# Recognising a loop surface on homocitrate synthase

The target is homocitrate synthase from Scytonema sp. HK-05, possibly just one domain of it. The binder is an 89-residue minibinder. All structures and outcomes here are predicted by computation, and none has been measured.

Target sequence: MLKHQSLISSGIVQPLQSIPFHDEAPIFRRLMSGKNLHSEADKHIAIHEISHLQPQDRSYCQPHYHNCNEFNLILSFEKLVFRITLGDETYIVNAPASIFIPRGLSHSANVIEGQGFFITIIDCNTYEAFSD

Starting binder: GTRRLRADKNLKSARRLLFEEIRAGLAEGDDFDITVIAPRGPDDTDARLEKLRKRLHRLFPEVPEFEVQPNDDGDVELTATRRRRRRRR

Co-folded model of the target and the binder:
Amino acid sequence: MLKHQSLISSGIVQPLQSIPFHDEAPIFRRLMSGKNLHSEADKHIAIHEISHLQPQDRSYCQPHYHNCNEFNLILSFEKLVFRITLGDETYIVNAPASIFIPRGLSHSANVIEGQGFFITIIDCNTYEAFSD
Amino acid sequence: GTRRLRADKNLKSARRLLFEEIRAGLAEGDDFDITVIAPRGPDDTDARLEKLRKRLHRLFPEVPEFEVQPNDDGDVELTATRRRRRRRR
Repeated sequence: MLKHQSLISSGIVQPLQSIPFHDEAPIFRRLMSGKNLHSEADKHIAIHEISHLQPQDRSYCQPHYHNCNEFNLILSFEKLVFRITLGDETYIVNAPASIFIPRGLSHSANVIEGQGFFITIIDCNTYEAFSD
Repeated sequence: GTRRLRADKNLKSARRLLFEEIRAGLAEGDDFDITVIAPRGPDDTDARLEKLRKRLHRLFPEVPEFEVQPNDDGDVELTATRRRRRRRR
């Protein structure tokens, strides 16, 4: 009998537009950690899977902020490019990249092109977001 | 430390400046009393100011006192106060 099976989960597929300040986009979101994983898991972690997107100016993610610190990881075996806003500043960010977003800092992340993964880690186990 | 700052544009800019000051104060581990002042816009109703005050408590639970109040000059004052317990022994 495997006694630690309940500590393992494949995650939950979520519509991107179901989270605050996000519209529909050709992005596959999976919630990997939060209340669904374990009561002691204290991070909110989601993966956005991106499949071979052509260059486009997208705006599905509107500026918002959180009550906990956030880390974004942008990873690709080939190419993945994001338009990232932090405060009033805009950055073009190529994988691989790591972004630290302190609580209260307004931000947005919108894919421009490519394939790979956008991983968000929020240093609380619940997702709360606030508009500017 | 005690700071009084002016954000000349609007409530949003005052809120952002307050966030920066609070984060700096918390990182230093010191007591602080921070006030940020901005012009009150037409959409800054009393209800919206109270909503912002409640949001501040959710954002920074380490800070025990927040005020978000209009003043006699037609501005809004945002205040964050943190006092550490006095050492007794």

The site consists of target loops spanning Tyr65 to Asn67, Gly87 and Asp88, and Pro102 to Ser106, together with Glu128 and Phe130 to Asp132. It mixes aromatic rings, acidic groups, exposed backbone and the basic Arg103. The binder faces it with two helices and a loop.

## Step 1: p.Lys12Pro + p.Arg15Tyr

In the binder's first helix, Lys12 and Arg15 both form salt bridges with target Asp132, and Arg15 also rests against target Tyr65. Predicted affinity after the double change is sharply reduced, and the starting design stays.

No reliable binding arrangement emerges. Both positive charges are gone and proline may distort the helix, but these effects cannot be separated.

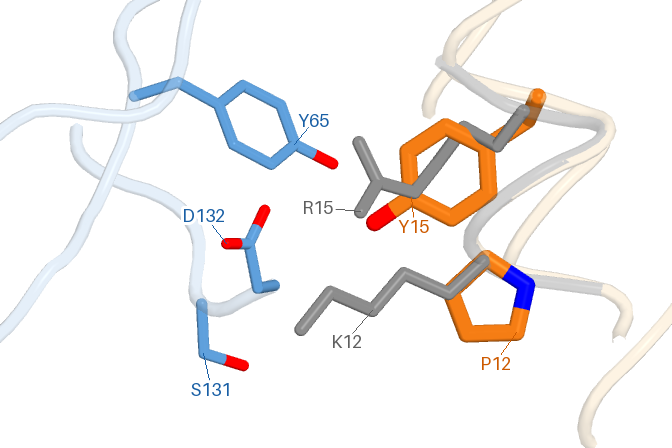
The p.Lys12Pro + p.Arg15Tyr variant overlaid on the earlier pose near target Tyr65 and Asp132, with old side chains gray, new ones orange and target residues blue. The close-ups each come from a single predicted structure, whose polar contacts are dashed; only those that persist from model to model count as bonds in the text.

## Step 2: p.Arg16Gln

Binder Arg16, in the first helix, pairs with target Asp88 and Asp132. When glutamine replaces it, binding is expected to remain about as strong, and the change is not kept.

Gln16 only grazes target Gly87, Asp88 and Ser106. The arginine's salt bridges seem dispensable, perhaps because exposed ion pairs gain little over contact with water.

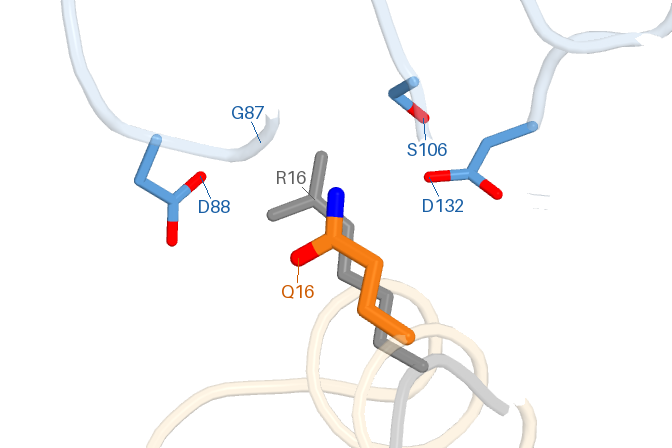
The p.Arg16Gln change beside target Gly87, Asp88, Ser106 and Asp132.

## Step 3: p.Arg23Lys

Further along that helix, binder Arg23 lies against target Pro102 and hydrogen-bonds to the backbone of target Arg103. Against the best design so far, the lysine variant loses heavily on predicted affinity and is dropped.

Its placement on the target is uncertain. Since lysine preserves the charge, arginine's reach and flat, hydrogen-bonding guanidinium group probably matter.

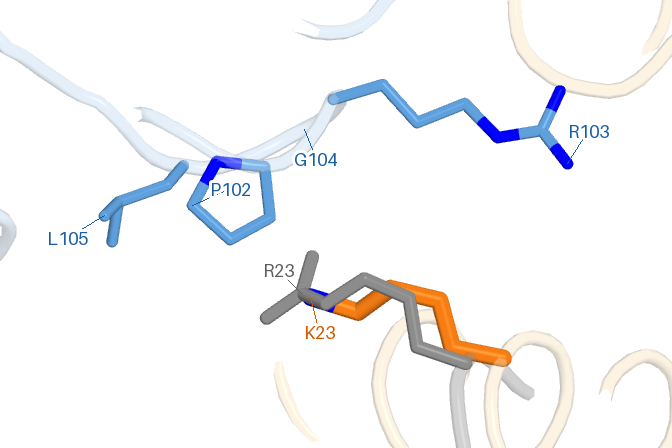
The p.Arg23Lys change beside target Pro102 to Leu105.

## Step 4: p.Arg55Ser

Binder Arg55, in the second helix, contacts target Tyr65 and Phe130 and hydrogen-bonds to Tyr65 and the Ser131 backbone. With serine in place, the modelled binder underperforms the starting design, which is retained.

Ser55 keeps only the Phe130 contact, apparently being too short for the rest. Binder Lys12 and Arg16 also lose their salt bridges to target Asp132.

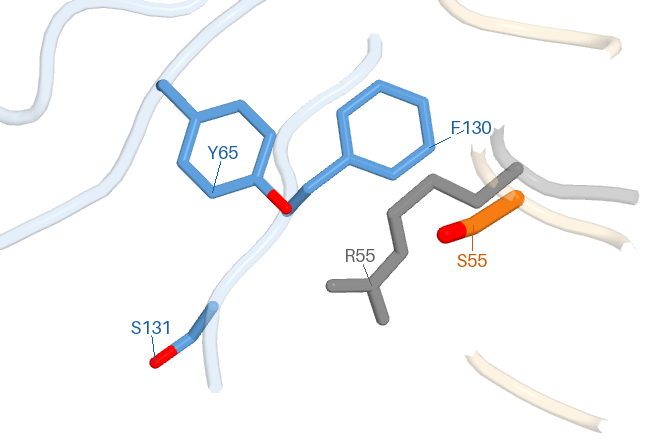
The p.Arg55Ser change beside target Tyr65, Phe130 and Ser131.

## Step 5: p.Leu59Asp

Binder Leu59, in the second helix, nestles against target Tyr65, Asn67 and Phe130, while its backbone hydrogen-bonds to target Arg103. Computed affinity after the change to aspartate falls steeply, so leucine stays.

The variant finds no dependable pose. A carboxylate among aromatic rings would probably shed water with little compensation.

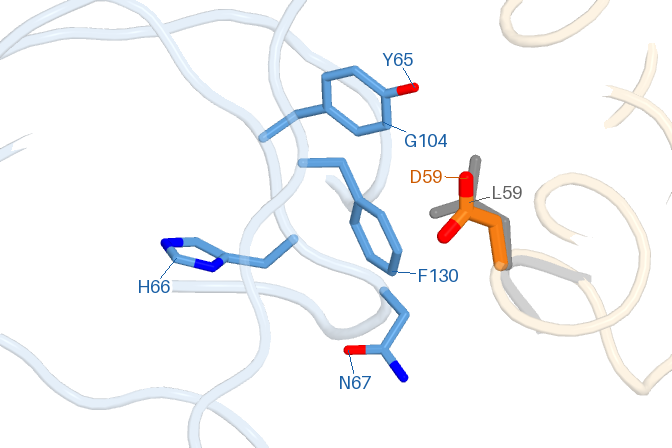
The p.Leu59Asp variant overlaid on the earlier pose near target Tyr65, Asn67 and Phe130.

## Step 6: p.Arg58Lys

Binder Arg58, in the second helix, forms a salt bridge with target Glu128. When lysine is substituted, predicted binding is essentially unchanged, and arginine is retained.

Lys58 makes the same bridge, suggesting that either long, positive side chain can serve this acid.

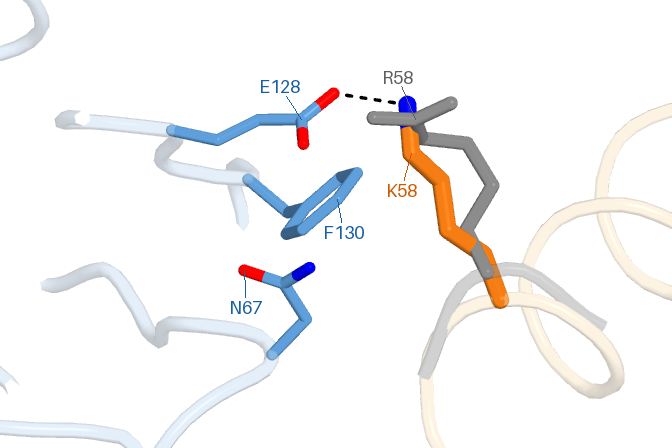
The p.Arg58Lys change beside target Asn67, Glu128 and Phe130.

## Step 7: p.Arg55Gln + p.Arg58Asp

These binder arginines engage target Tyr65, Phe130 and Ser131 from position 55, and Glu128 from position 58. Against the best design so far, the variant loses by a wide margin on predicted affinity and is discarded.

No convincing complex forms in the model. Asp58 could repel Glu128, and Gln55 may lack arginine's reach, but neither is tested alone.

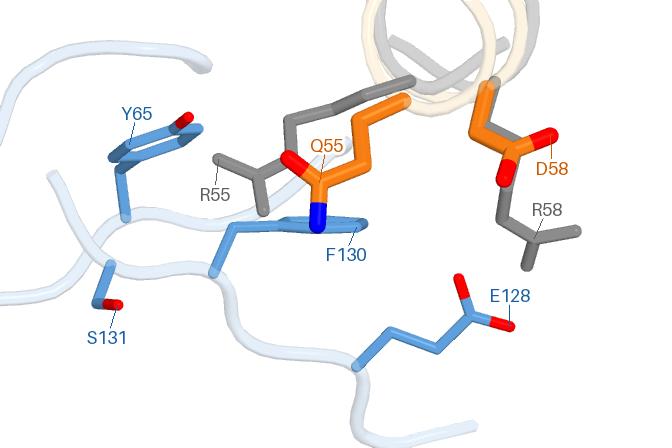
The p.Arg55Gln + p.Arg58Asp changes beside target Tyr65, Glu128, Phe130 and Ser131.

## Step 8: p.Arg58Lys + p.Phe60Val

Binder Arg58 pairs with target Glu128, and Phe60, in the loop after the second helix, leans on target Arg103. With both changes in place, the binder is predicted to fall short of the starting design, which stays.

The pose becomes unreliable. Because Lys58 alone is tolerated in step 6, Val60 is the likelier cause: it lacks the broad aromatic face that suits an arginine.

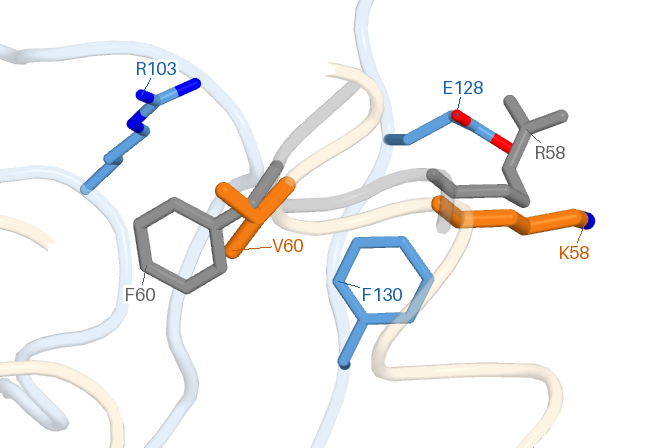
The p.Arg58Lys + p.Phe60Val changes beside target Arg103, Glu128 and Phe130.

## Step 9: p.Glu50Asp + p.Leu56Ser

Neither Glu50 nor Leu56, both in the binder's second helix, touches the target consistently. Predicted affinity after these changes improves, and the variant becomes the best design so far.

The new residues make no lasting contact either, and binder Lys12 loses its salt bridge to target Asp132. The contacts do not explain the gain, and neither change can be credited alone.

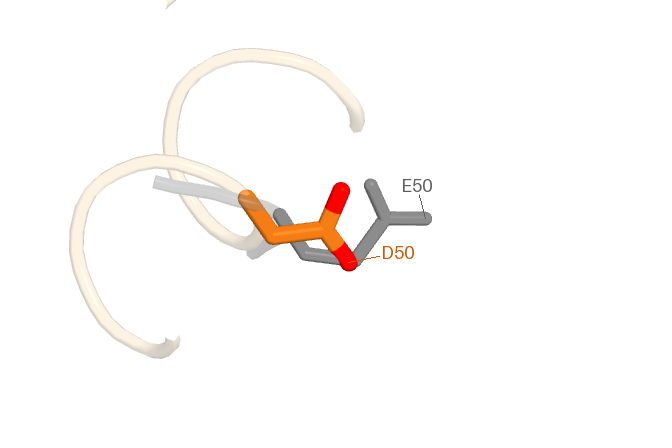
The p.Glu50Asp change, with no target residue near enough to draw.

## Step 10: p.Leu59Val

Binder Leu59 sits against target Tyr65, Asn67 and Phe130, with a backbone hydrogen bond to Arg103. When valine is introduced, binding is expected to strengthen, and the change joins Asp50 and Ser56.

Val59 keeps the backbone bond and contacts Tyr65, Asn67 and now the surface of Arg103, though no longer Phe130. Binder Arg15 gains a hydrogen bond to the target Gly104 backbone. A smaller nonpolar group may let the helices settle more snugly.

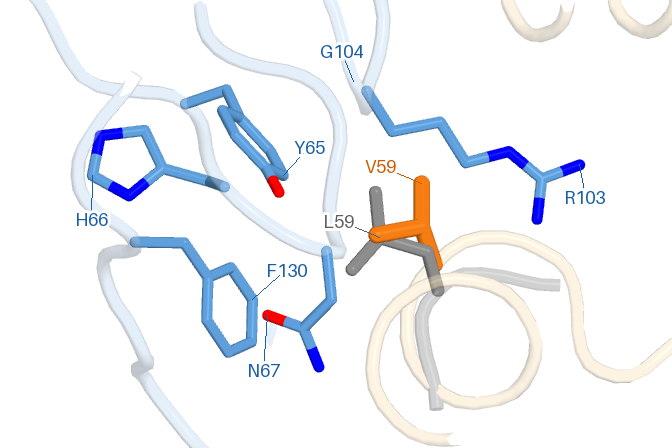
The p.Leu59Val change beside target Tyr65, Asn67, Arg103 and Phe130.

## Step 11: p.Arg23Ala

Binder Arg23 now touches target Leu105 as well as Pro102, and still bonds to the Arg103 backbone. Against the best design so far, the alanine variant loses on computed affinity and is set aside.

Ala23 makes no persistent contact. Binder Arg16 gains a hydrogen bond to target Ser106 and Val59 reaches target Phe130, but these apparently cannot replace the arginine's hold.

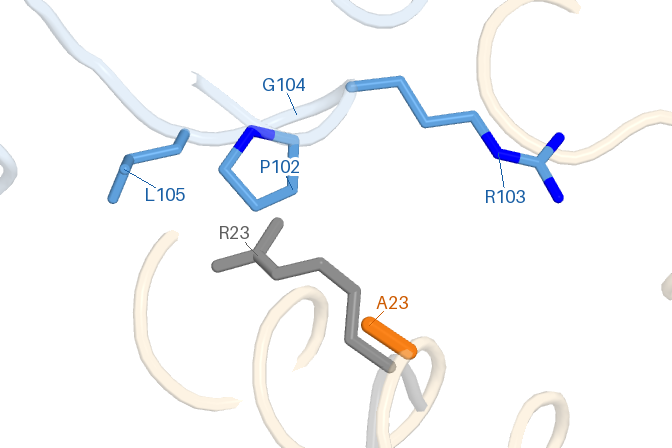
The p.Arg23Ala change beside target Pro102 to Leu105.

## Step 12: p.Arg15Gln

Binder Arg15 rests on target Tyr65, pairs with Asp132, and hydrogen-bonds to Ser106 and the Gly104 backbone. With glutamine in place, the modelled binder trails the best design so far, so arginine stays.

Only the Tyr65 contact survives. A shorter, neutral amide seems unable to link these separate loops as a guanidinium group does.

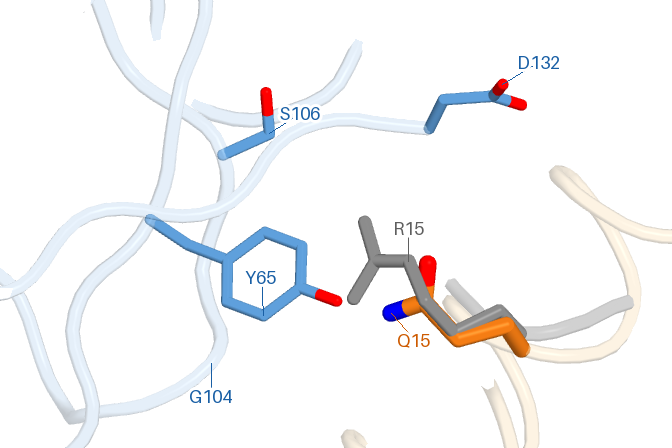
The p.Arg15Gln change beside target Tyr65, Gly104, Ser106 and Asp132.

## Step 13: p.Lys12Val + p.Arg23Val

Binder Lys12 lies against target Asp132, while Arg23 engages target Pro102, Leu105 and the Arg103 backbone. Predicted affinity after the two changes is reduced, and neither is kept.

Val12 still touches Asp132, whereas Val23 retains only Pro102. The missing backbone bond is a plausible cause, although position 12 may contribute.

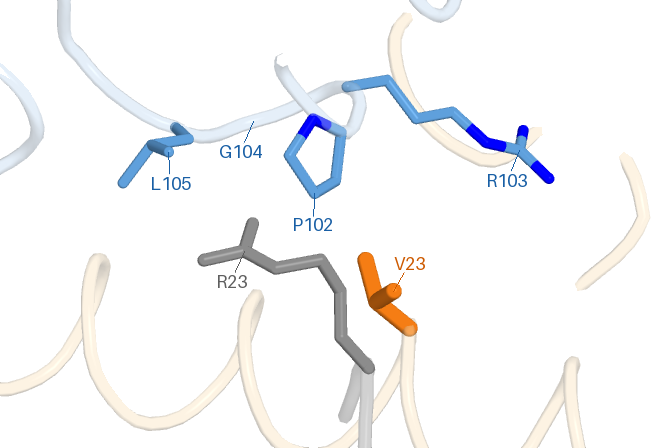
The p.Arg23Val change beside target Pro102 to Leu105.

## Step 14: p.Arg15Trp + p.Arg58Tyr

Binder Arg15 links target Tyr65, Gly104, Ser106 and Asp132, and Arg58 pairs with target Glu128. When both become aromatic, binding is expected to weaken greatly, and the variant is dropped.

Tyr58 meets target Asn67, Glu128 and Phe130 and hydrogen-bonds to Glu128, while binder Arg16 gains a bond to target Ser106. Trp15, however, holds no stable contact. Losing the Arg15 network probably matters, as in step 12, but the effect of Tyr58 is unresolved.

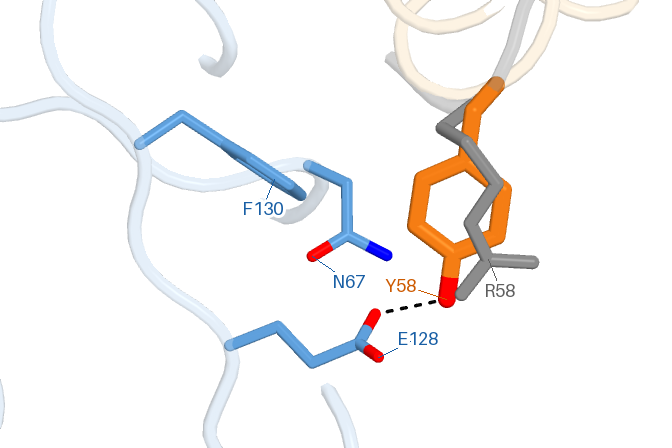
The p.Arg58Tyr change beside target Asn67, Glu128 and Phe130.

## Step 15: p.Glu62Leu

Glu62, in the binder's loop, forms a salt bridge with target Arg103. Against the best design so far, the leucine variant loses badly on predicted affinity, so glutamate stays.

The model gives no trustworthy pose. Leucine cannot balance Arg103's charge, and that pairing may help orient a binder otherwise rich in positive groups.

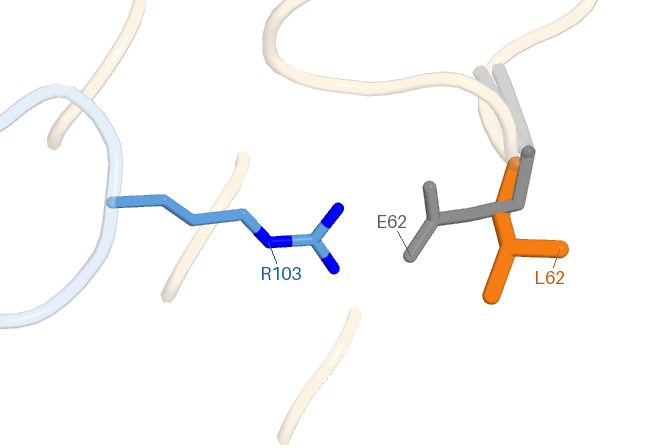
The p.Glu62Leu variant overlaid on the earlier pose near target Arg103.

## Step 16: p.Arg16Gln

Binder Arg16 still bridges to target Asp88 and Asp132, now in a design carrying Asp50, Ser56 and Val59. With glutamine in place, the binder is predicted to outbind the best design so far, and the change is carried forward.

Gln16 again merely brushes target Gly87, Asp88 and Ser106. Binder Lys12 now pairs with Asp88, Arg15 lies against Asp132 and Val59 reaches Phe130, while binder Phe19 leaves target Tyr65. Removing a crowded positive charge may free its neighbours to rearrange. The same change is neutral in step 2, so its benefit seems to depend on the intervening changes.

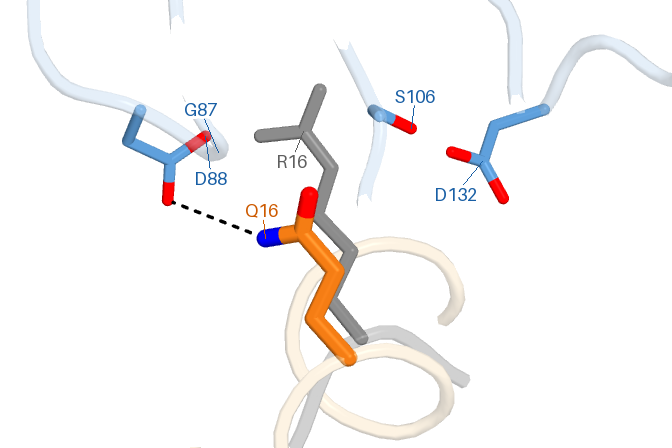
The p.Arg16Gln change beside target Gly87, Asp88, Ser106 and Asp132.

## Step 17: p.Arg23Glu

Binder Arg23 contacts target Pro102 and bonds to the Arg103 backbone. Computed affinity after the change to glutamate is much lower, and arginine is retained.

Glu23 forms a salt bridge with Arg103, and binder Phe19 and Arg55 gain contact with target Tyr65. However, the Lys12–Asp88, Arg15–Ser106 and Val59–Phe130 contacts (binder residue first) disappear. The new ion pair seems to replace the backbone bond at the cost of shifting the interface.

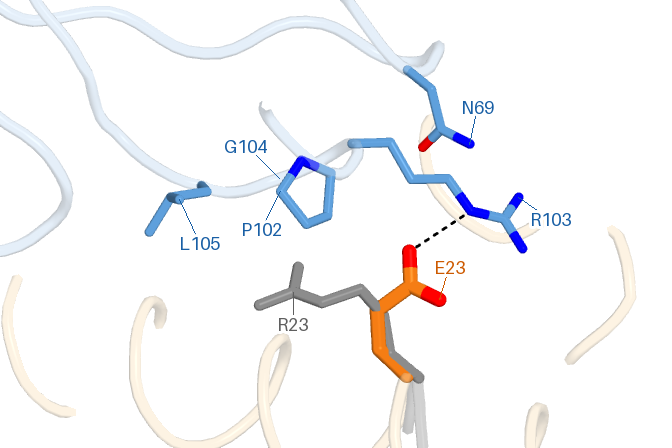
The p.Arg23Glu change beside target Asn69 and Pro102 to Leu105.

## Step 18: p.Arg23Ile

The starting point is again binder Arg23, against target Pro102 and the Arg103 backbone. When isoleucine replaces it, binding is expected to weaken substantially, and the change is not kept.

Ile23 only skims those residues, and its side chain cannot hydrogen-bond. Binder Gln16 gains target Leu105 and a bond to the Ser106 backbone, and Phe19 regains target Tyr65, but the Lys12–Asp88 and Arg15–Ser106 links break. Nonpolar bulk appears a poor substitute for arginine's reach and bonding.

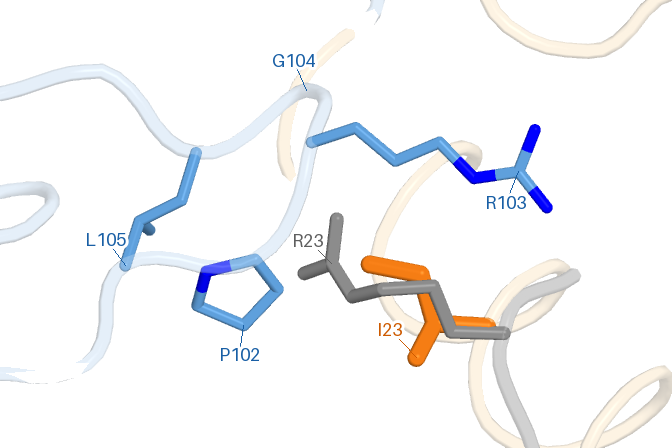
The p.Arg23Ile change beside target Pro102 to Leu105.

## The final design and what the target favors

The best design overall comes from step 16 and carries p.Arg16Gln + p.Glu50Asp + p.Leu56Ser + p.Leu59Val. It is predicted to bind far better than the starting design, with a confidently modelled interface.

Final binder: GTRRLRADKNLKSARQLLFEEIRAGLAEGDDFDITVIAPRGPDDTDARLDKLRKRSHRVFPEVPEFEVQPNDDGDVELTATRRRRRRRR

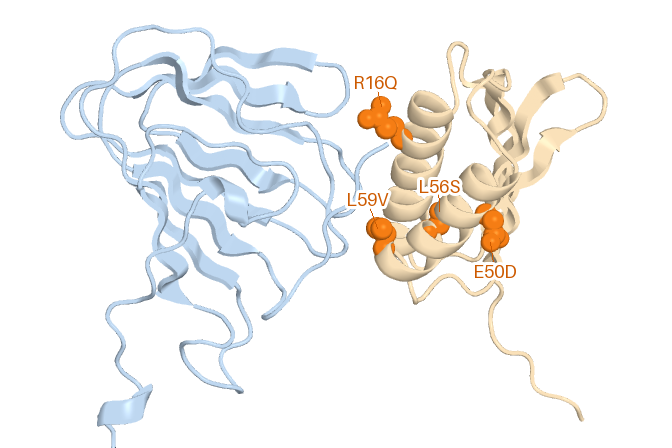
The final complex, with the target pale blue, the binder pale orange and side chains that differ from the start as orange spheres.

On the binder's first helix, the predictions favor arginine at 15, linking target Tyr65, Gly104, Ser106 and Asp132, and at 23, reaching Pro102 and the Arg103 backbone. Binder Lys12 pairs with target Asp88 and Phe19 covers Gly104, though neither is tested alone. Glutamine is preferred at 16 once the other retained changes are present.

On the second helix, they favor arginine at 55 against target Phe130 and Ser131, arginine or lysine at 58 opposite Glu128, and a compact nonpolar valine at 59 among Tyr65, Asn67, Arg103 and Phe130. Asp50 and Ser56 help as a pair for unexplained reasons. In the binder's loop, target Arg103 calls for an acid at 62 and probably an aromatic ring at 60.

The predictions argue against replacing binder Arg23, even with lysine, against shortening Arg15 or Arg55, and against putting an acid at 59 or removing the one at 62. They favor side chains that fit the backbone and rings of these loops over simply adding salt bridges.